Scientist: What is the target, and where does the binder sit?

Colleague: It is a peptidyl-prolyl cis-trans isomerase. Our 65-residue minibinder covers an exposed strand, neighbouring loops and an aromatic pocket. All structures and outcomes here are computed predictions, untested by experiment.

Scientist: The target sequence is MSQVKENDKVKVHYTGKLATGEVFDSSVERGEPIEFTLGQGQLIPGFEKGLIDMKVNEKKTVNIPKEEAYGLPRTELIQEVPKSQLPQDIEPKVGMGLVSQTQSGQEINLVVTDVKEETIVVDGNHPLAGKDLVFDIEVIEIL

The starting binder, our first baseline, is QLFDENMKFYAIEDPKEKTPKYIYFELRKDENGELRRLDGNREPTDEEIERLERLWKRYLSGLYR

Computed backbone of the complex, before any changes:
Amino acid sequence: MSQVKENDKVKVHYTGKLATGEVFDSSVERGEPIEFTLGQGQLIPGFEKGLIDMKVNEKKTVNIPKEEAYGLPRTELIQEVPKSQLPQDIEPKVGMGLVSQTQSGQEINLVVTDVKEETIVVDGNHPLAGKDLVFDIEVIEIL
Amino acid sequence: QLFDENMKFYAIEDPKEKTPKYIYFELRKDENGELRRLDGNREPTDEEIERLERLWKRYLSGLYR
């Protein structure tokens, strides 16, 4: 029987949860599986490892330690920024997103985590940094 | 250093919103090393919005590197 191997192209349904059971993302709720090729470094390594040897229509719960997901938060990715640097028609709020573009054209996602009197705190860490993840996974198709 | 160089920015009021609003702006480091906002916002182009939506969808998924 065919099993998922490195470099396969697959369709997969997933539901991602925190250790608390809180769901942070689900392809099942969107009604469309994801399609990707293993071994290209696109997804967190714990997810790809969990797919190896799965069969079509197999369901599995995978526990992914943070070292195989988004790692530990890095303090150098947290900065305090004057509100005057934002456009006047934007009122900053906790949860607001920013995308910065470096000189090389690399794009970095930032989230406002605190709003103070004259400054905001922005955080470039992935929101799941520092967290162990749980994925319920179903292989839909091996292409 | 997230705010270390001359940088282009897109702000998203709520990235989880169904139709989020984006505003493009730039910061430039002045001769004293302080970041200053350049005058003039604009609306992003349709291509920029599509790219930003893909970036935020991937970022919020908890699946992509």

What do binder mutations Asn41 to His and Leu63 to Tyr do to affinity?

Colleague: Predicted affinity holds steady, so the baseline stays; only improvements carry forward. His41 preserves the hydrogen bond to target Asp89. Tyr63 occupies the target's Tyr14, Phe47 and Phe135 pocket, reaching Ile34 but losing a hydrogen bond to Tyr70.

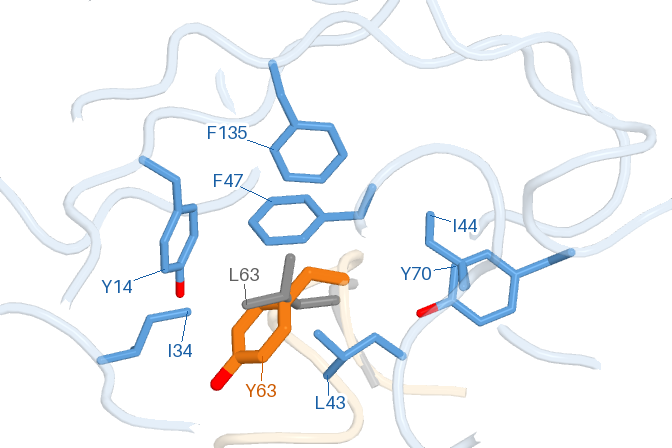
Leu63 to Tyr, old side chain gray and new orange, with target residues including Tyr14 and Phe47 in blue. Throughout, dashed lines are the polar contacts of just the one model drawn; the text follows the consensus of the predictions, so the two can differ.

Scientist: How does Ala11 to Asn with Arg65 to Ala compare with the baseline?

Colleague: It falls short in the prediction. Asn11 gains packing against target Ile90 and Met96, but Ala65 gives up target Gly41, Pro45 and a hydrogen bond to Leu43. Either mutation could be responsible.

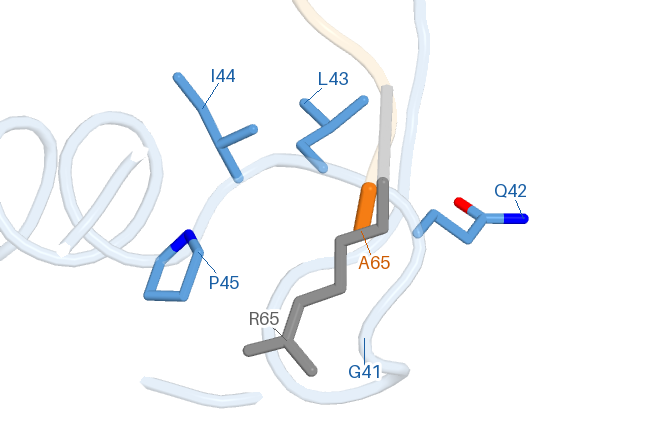
Arg65 to Ala, beside target Gly41 through Pro45.

Scientist: Is binding better after Ile12 to His?

Colleague: Not better; it is predicted to be unchanged. Packing against target Gly97 goes, but the backbone hydrogen bond to it survives, suggesting that the strand pairing matters more.

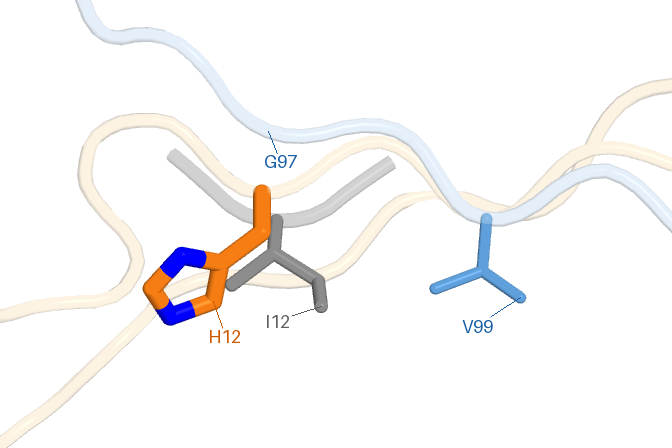
Ile12 to His, with target Gly97 and Val99.

Scientist: What does Phe25 to Leu do to affinity?

Colleague: Lowers it, by prediction. Phe25, on the binder's second strand, rests against target Pro87, and aromatic rings suit proline's face. Leucine may fit less well, though the mutant cannot be placed reliably.

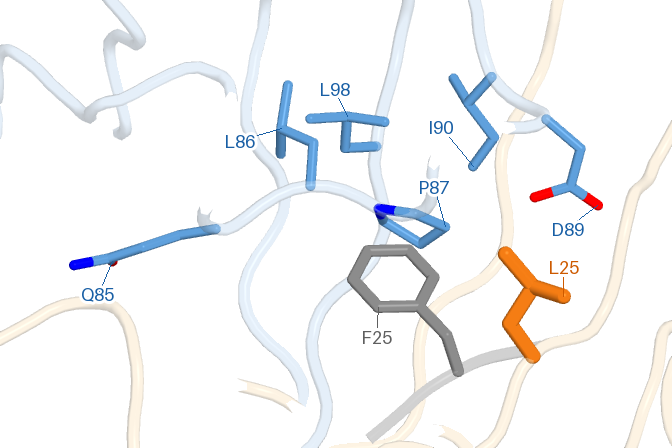
Phe25 to Leu, near target Pro87 and Leu98.

Scientist: How does Tyr10 to Asn with Phe25 to Val compare?

Colleague: Its computed binding falls far short, and its position is uncertain. The rings that meet target Val99 and Pro87 disappear together, so I cannot divide the blame.

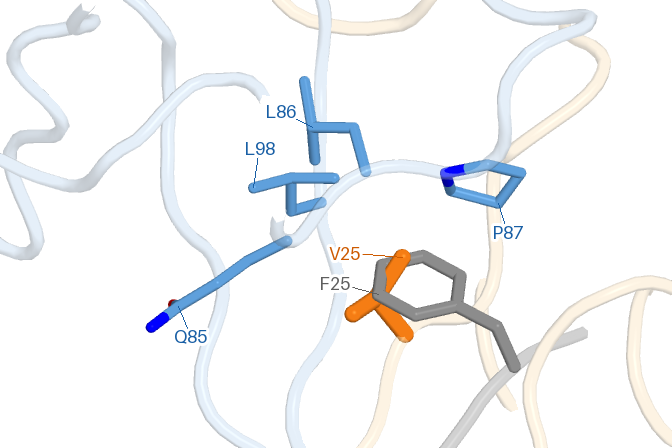
Phe25 to Val, overlaid on the baseline pose near target Pro87.

Scientist: Is binding better after Phe25 to Tyr?

Colleague: No, it is predicted to be worse. The ring trades target Pro87 for Ile90, which binder Ile23 stops touching. Aromaticity alone seems insufficient; the added hydroxyl may disturb the fit.

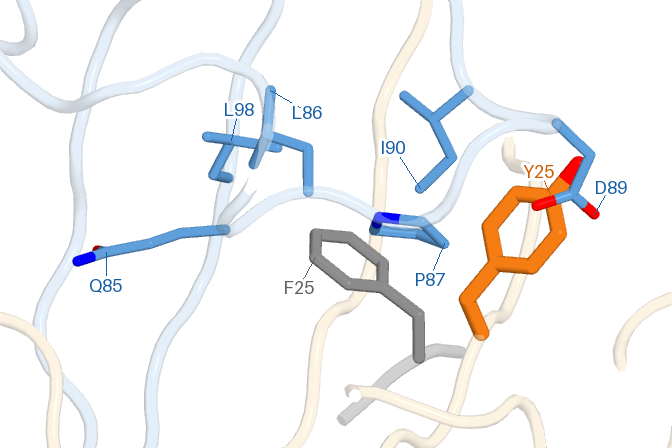
Phe25 to Tyr, with target Pro87 and Ile90.

Scientist: What do Tyr10 to Gln and Arg51 to Asn do?

Colleague: They lower expected affinity. Gln10 keeps the backbone bond to target Val99 but loses the packing, while Asn51, on the binder's helix, loses the salt bridge to target Glu107. Both losses may count.

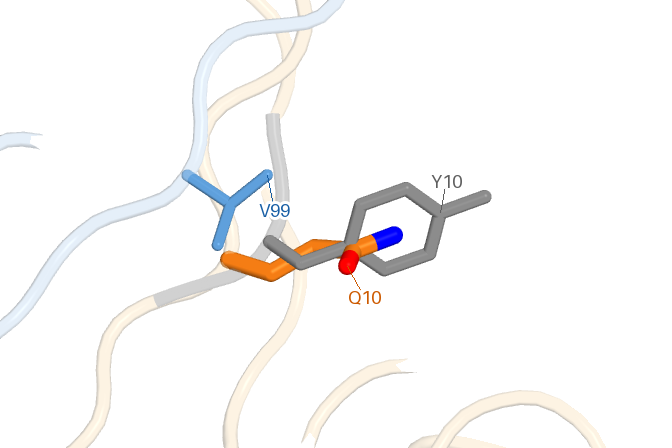
Tyr10 to Gln, beside target Val99.

Scientist: How does Ala11 to Pro with Leu63 to Ile measure up?

Colleague: It is predicted to trail the baseline, with no dependable placement. Proline lacks a backbone NH and could distort the binder's first strand, but isoleucine's effect in the pocket cannot be separated out.

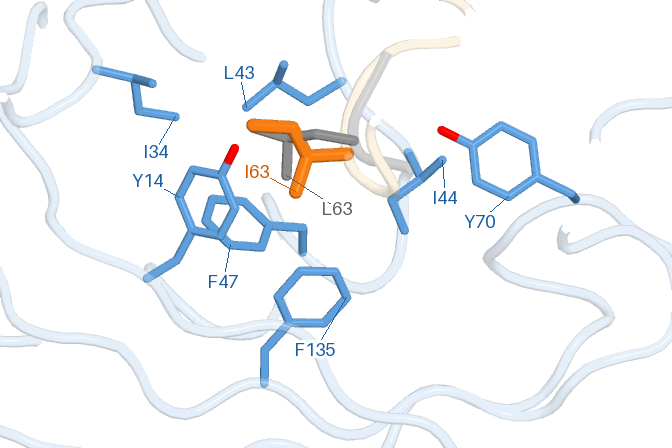
Leu63 to Ile, with target Tyr14, Phe47 and Phe135.

Scientist: Is binding better after Leu63 to Val?

Colleague: About the same, as modelled. Valine retains the pocket contacts and the backbone hydrogen bonds to target Ile44 and Tyr70, so a smaller hydrophobic side chain apparently suffices.

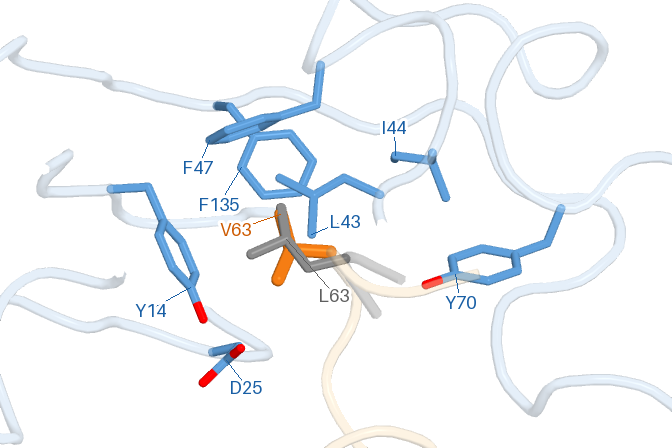
Leu63 to Val, among target Tyr14, Ile44, Phe47 and Tyr70.

Scientist: What do Lys57 to Glu and Gly62 to Trp do to affinity?

Colleague: Nothing meaningful in the prediction. Glu57 has no lasting target contact. Where glycine only grazes the surface, Trp62 lies against target Phe24, Asp25, Pro127 and Leu128. However, binder Tyr59 loses target His126, perhaps cancelling any gain.

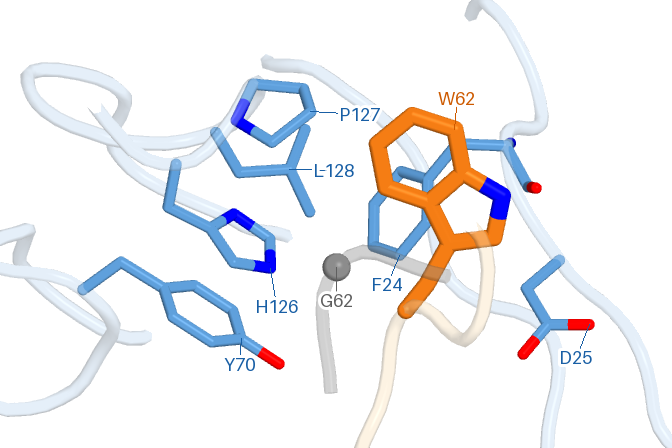
Gly62 to Trp, with target Phe24, Asp25 and His126 through Leu128.

Scientist: How does Met7 to His with Tyr59 to Phe compare?

Colleague: It outperforms the baseline in predicted affinity and replaces it. His7, like methionine, only brushes target Gln101. On the helix, Phe59 gives up a hydrogen bond to target Asn125 and adds packing with Val111. That nonpolar neighbour may suit phenylalanine, but neither mutation is tested alone.

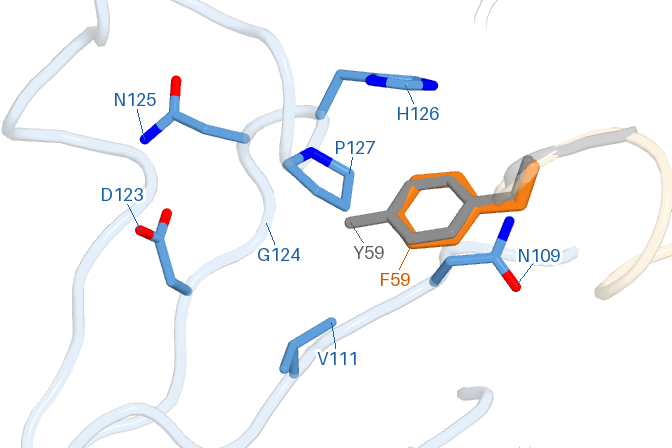
Tyr59 to Phe, near target Val111, Asn125 and His126.

Scientist: Is binding better after Phe9 to His?

Colleague: Better, yes, by prediction, and this becomes the baseline. Phenylalanine on the first strand simply leans on target Ser100, whereas histidine hydrogen-bonds to it, plausibly a better match for a polar partner. Binder Leu2 also gains a hydrogen bond to that serine.

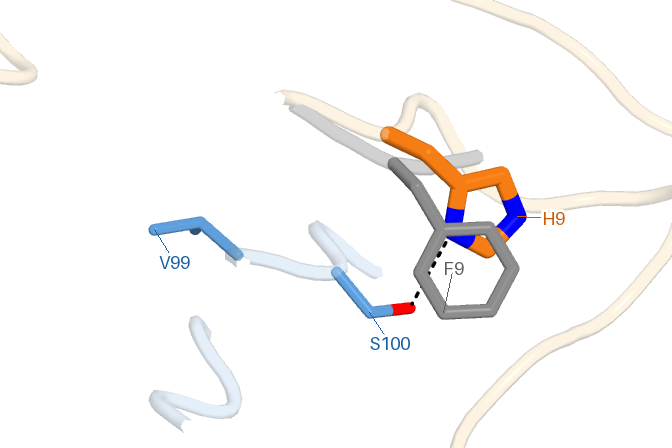
Phe9 to His, beside target Val99 and Ser100.

Scientist: What does Arg51 to Glu do to affinity?

Colleague: Lowers it, as computed. Arginine only skims target Glu107 in this baseline, but glutamate brings two negative charges together, probably causing repulsion. Binder Leu55 also loses its packing against target Val99 and Asn109.

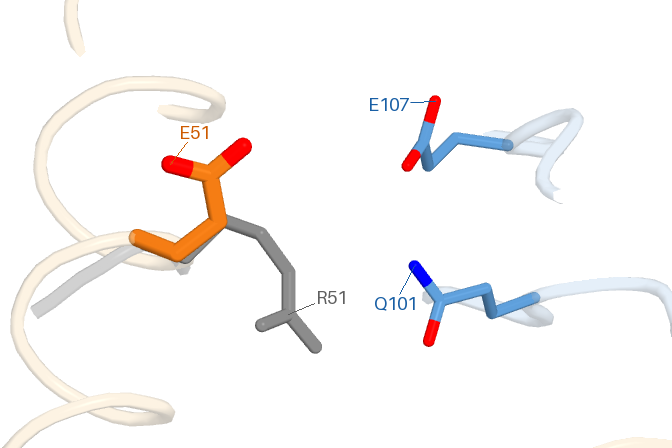
Arg51 to Glu, with target Gln101 and Glu107.

Scientist: How does the Ile23 to His mutant compare?

Colleague: It is predicted to bind better and becomes the baseline. This second-strand position keeps target Ile90 and loses Pro87, which hardly explains the gain. The benefit may be indirect: binder Asp14 gains a salt bridge to target Lys93, and binder Arg37 a hydrogen bond to target Ser84.

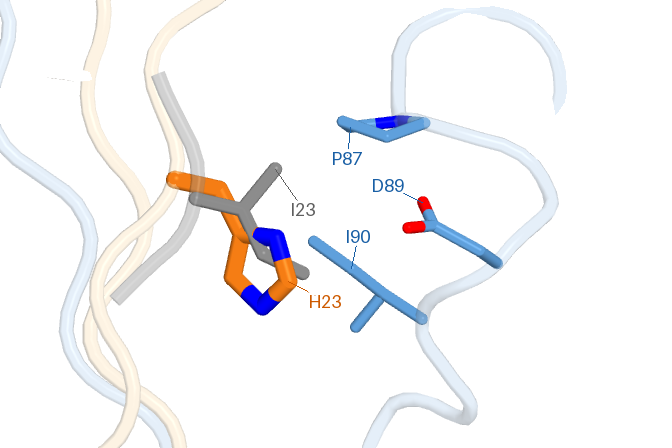
Ile23 to His, near target Pro87, Asp89 and Ile90.

Scientist: Is binding better after Phe25 to Gly?

Colleague: No, predicted binding is far worse. Phenylalanine now contacts target Pro87 and Leu98, while glycine scarcely reaches the proline. It probably leaves a gap and may loosen the binder's strand.

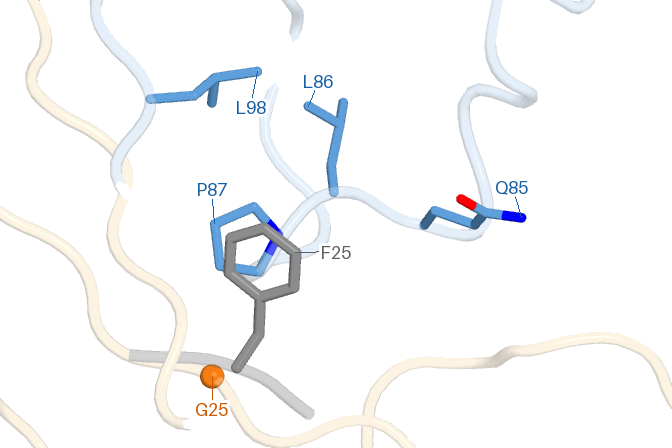
Phe25 to Gly, with target Pro87 and Leu98.

Scientist: What do Phe3 to Arg and Glu13 to Lys do?

Colleague: They sharply lower expected affinity. Binder position 3 loses target Leu110, position 13 loses target Ile90, and binder Leu2 sheds its contacts too. Charged arginine may unseat that hydrophobic loop, though Lys13 could contribute.

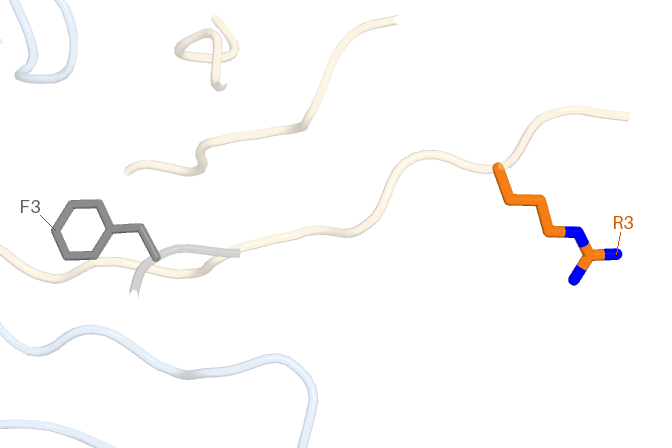
Phe3 to Arg, with the old binder overlaid on the new pose and no target residue near enough to draw.

Scientist: How does Ile12 to Asn compare?

Colleague: It falls far short in the prediction. Isoleucine pairs with target Gly97, but the mutant has no trustworthy pose to inspect. Since histidine is tolerated in the starting design, polarity alone is an unlikely cause; asparagine's weak preference for strands may matter.

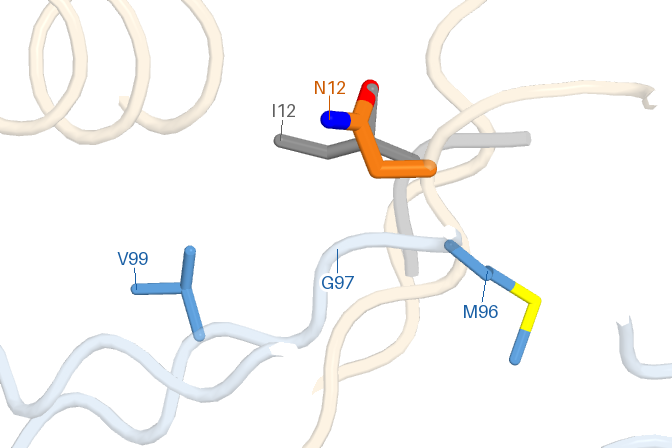
Ile12 to Asn, overlaid on the baseline pose beside target Met96, Gly97 and Val99.

Scientist: Which design is best overall?

Colleague: The one carrying Met7 to His, Phe9 to His, Ile23 to His and Tyr59 to Phe. It is predicted to bind far better than the start, with a confidently modelled interface.

Its sequence is QLFDENHKHYAIEDPKEKTPKYHYFELRKDENGELRRLDGNREPTDEEIERLERLWKRFLSGLYR

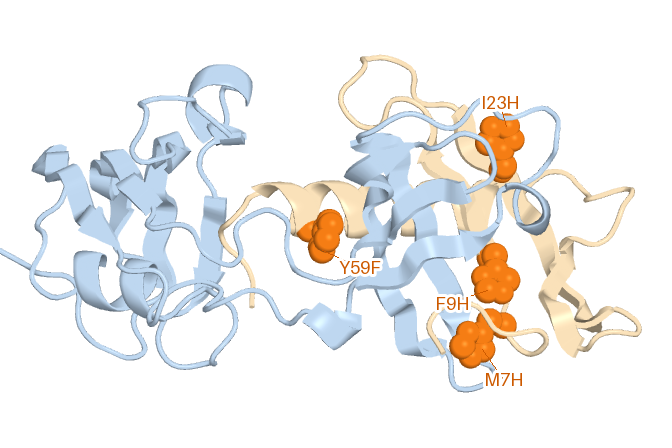
The final complex, target pale blue and binder pale orange, with mutated side chains as orange spheres.

Scientist: So what does this target want from a binder?

Colleague: The predictions favor a strand whose Lys8, Tyr10 and Ile12 pair with the backbone of target Gln101, Val99 and Gly97. They prefer histidine at binder positions 9 and 23, although His9 only packs against target Ser100 in the final model, where binder His7 hydrogen-bonds to it. His7 and Phe59 are favored as a pair.

At binder position 25, phenylalanine against target Pro87 beats every alternative tried. The aromatic pocket seems more forgiving, accepting leucine or valine at binder position 63, and tyrosine in a double mutant. Paired mutations also suggest keeping binder Phe3, Tyr10 and Arg65.

The predictions argue against asparagine at binder position 12, a negative charge facing target Glu107, and possibly proline within the pairing strand. Extra contacts alone do not guarantee better predicted binding.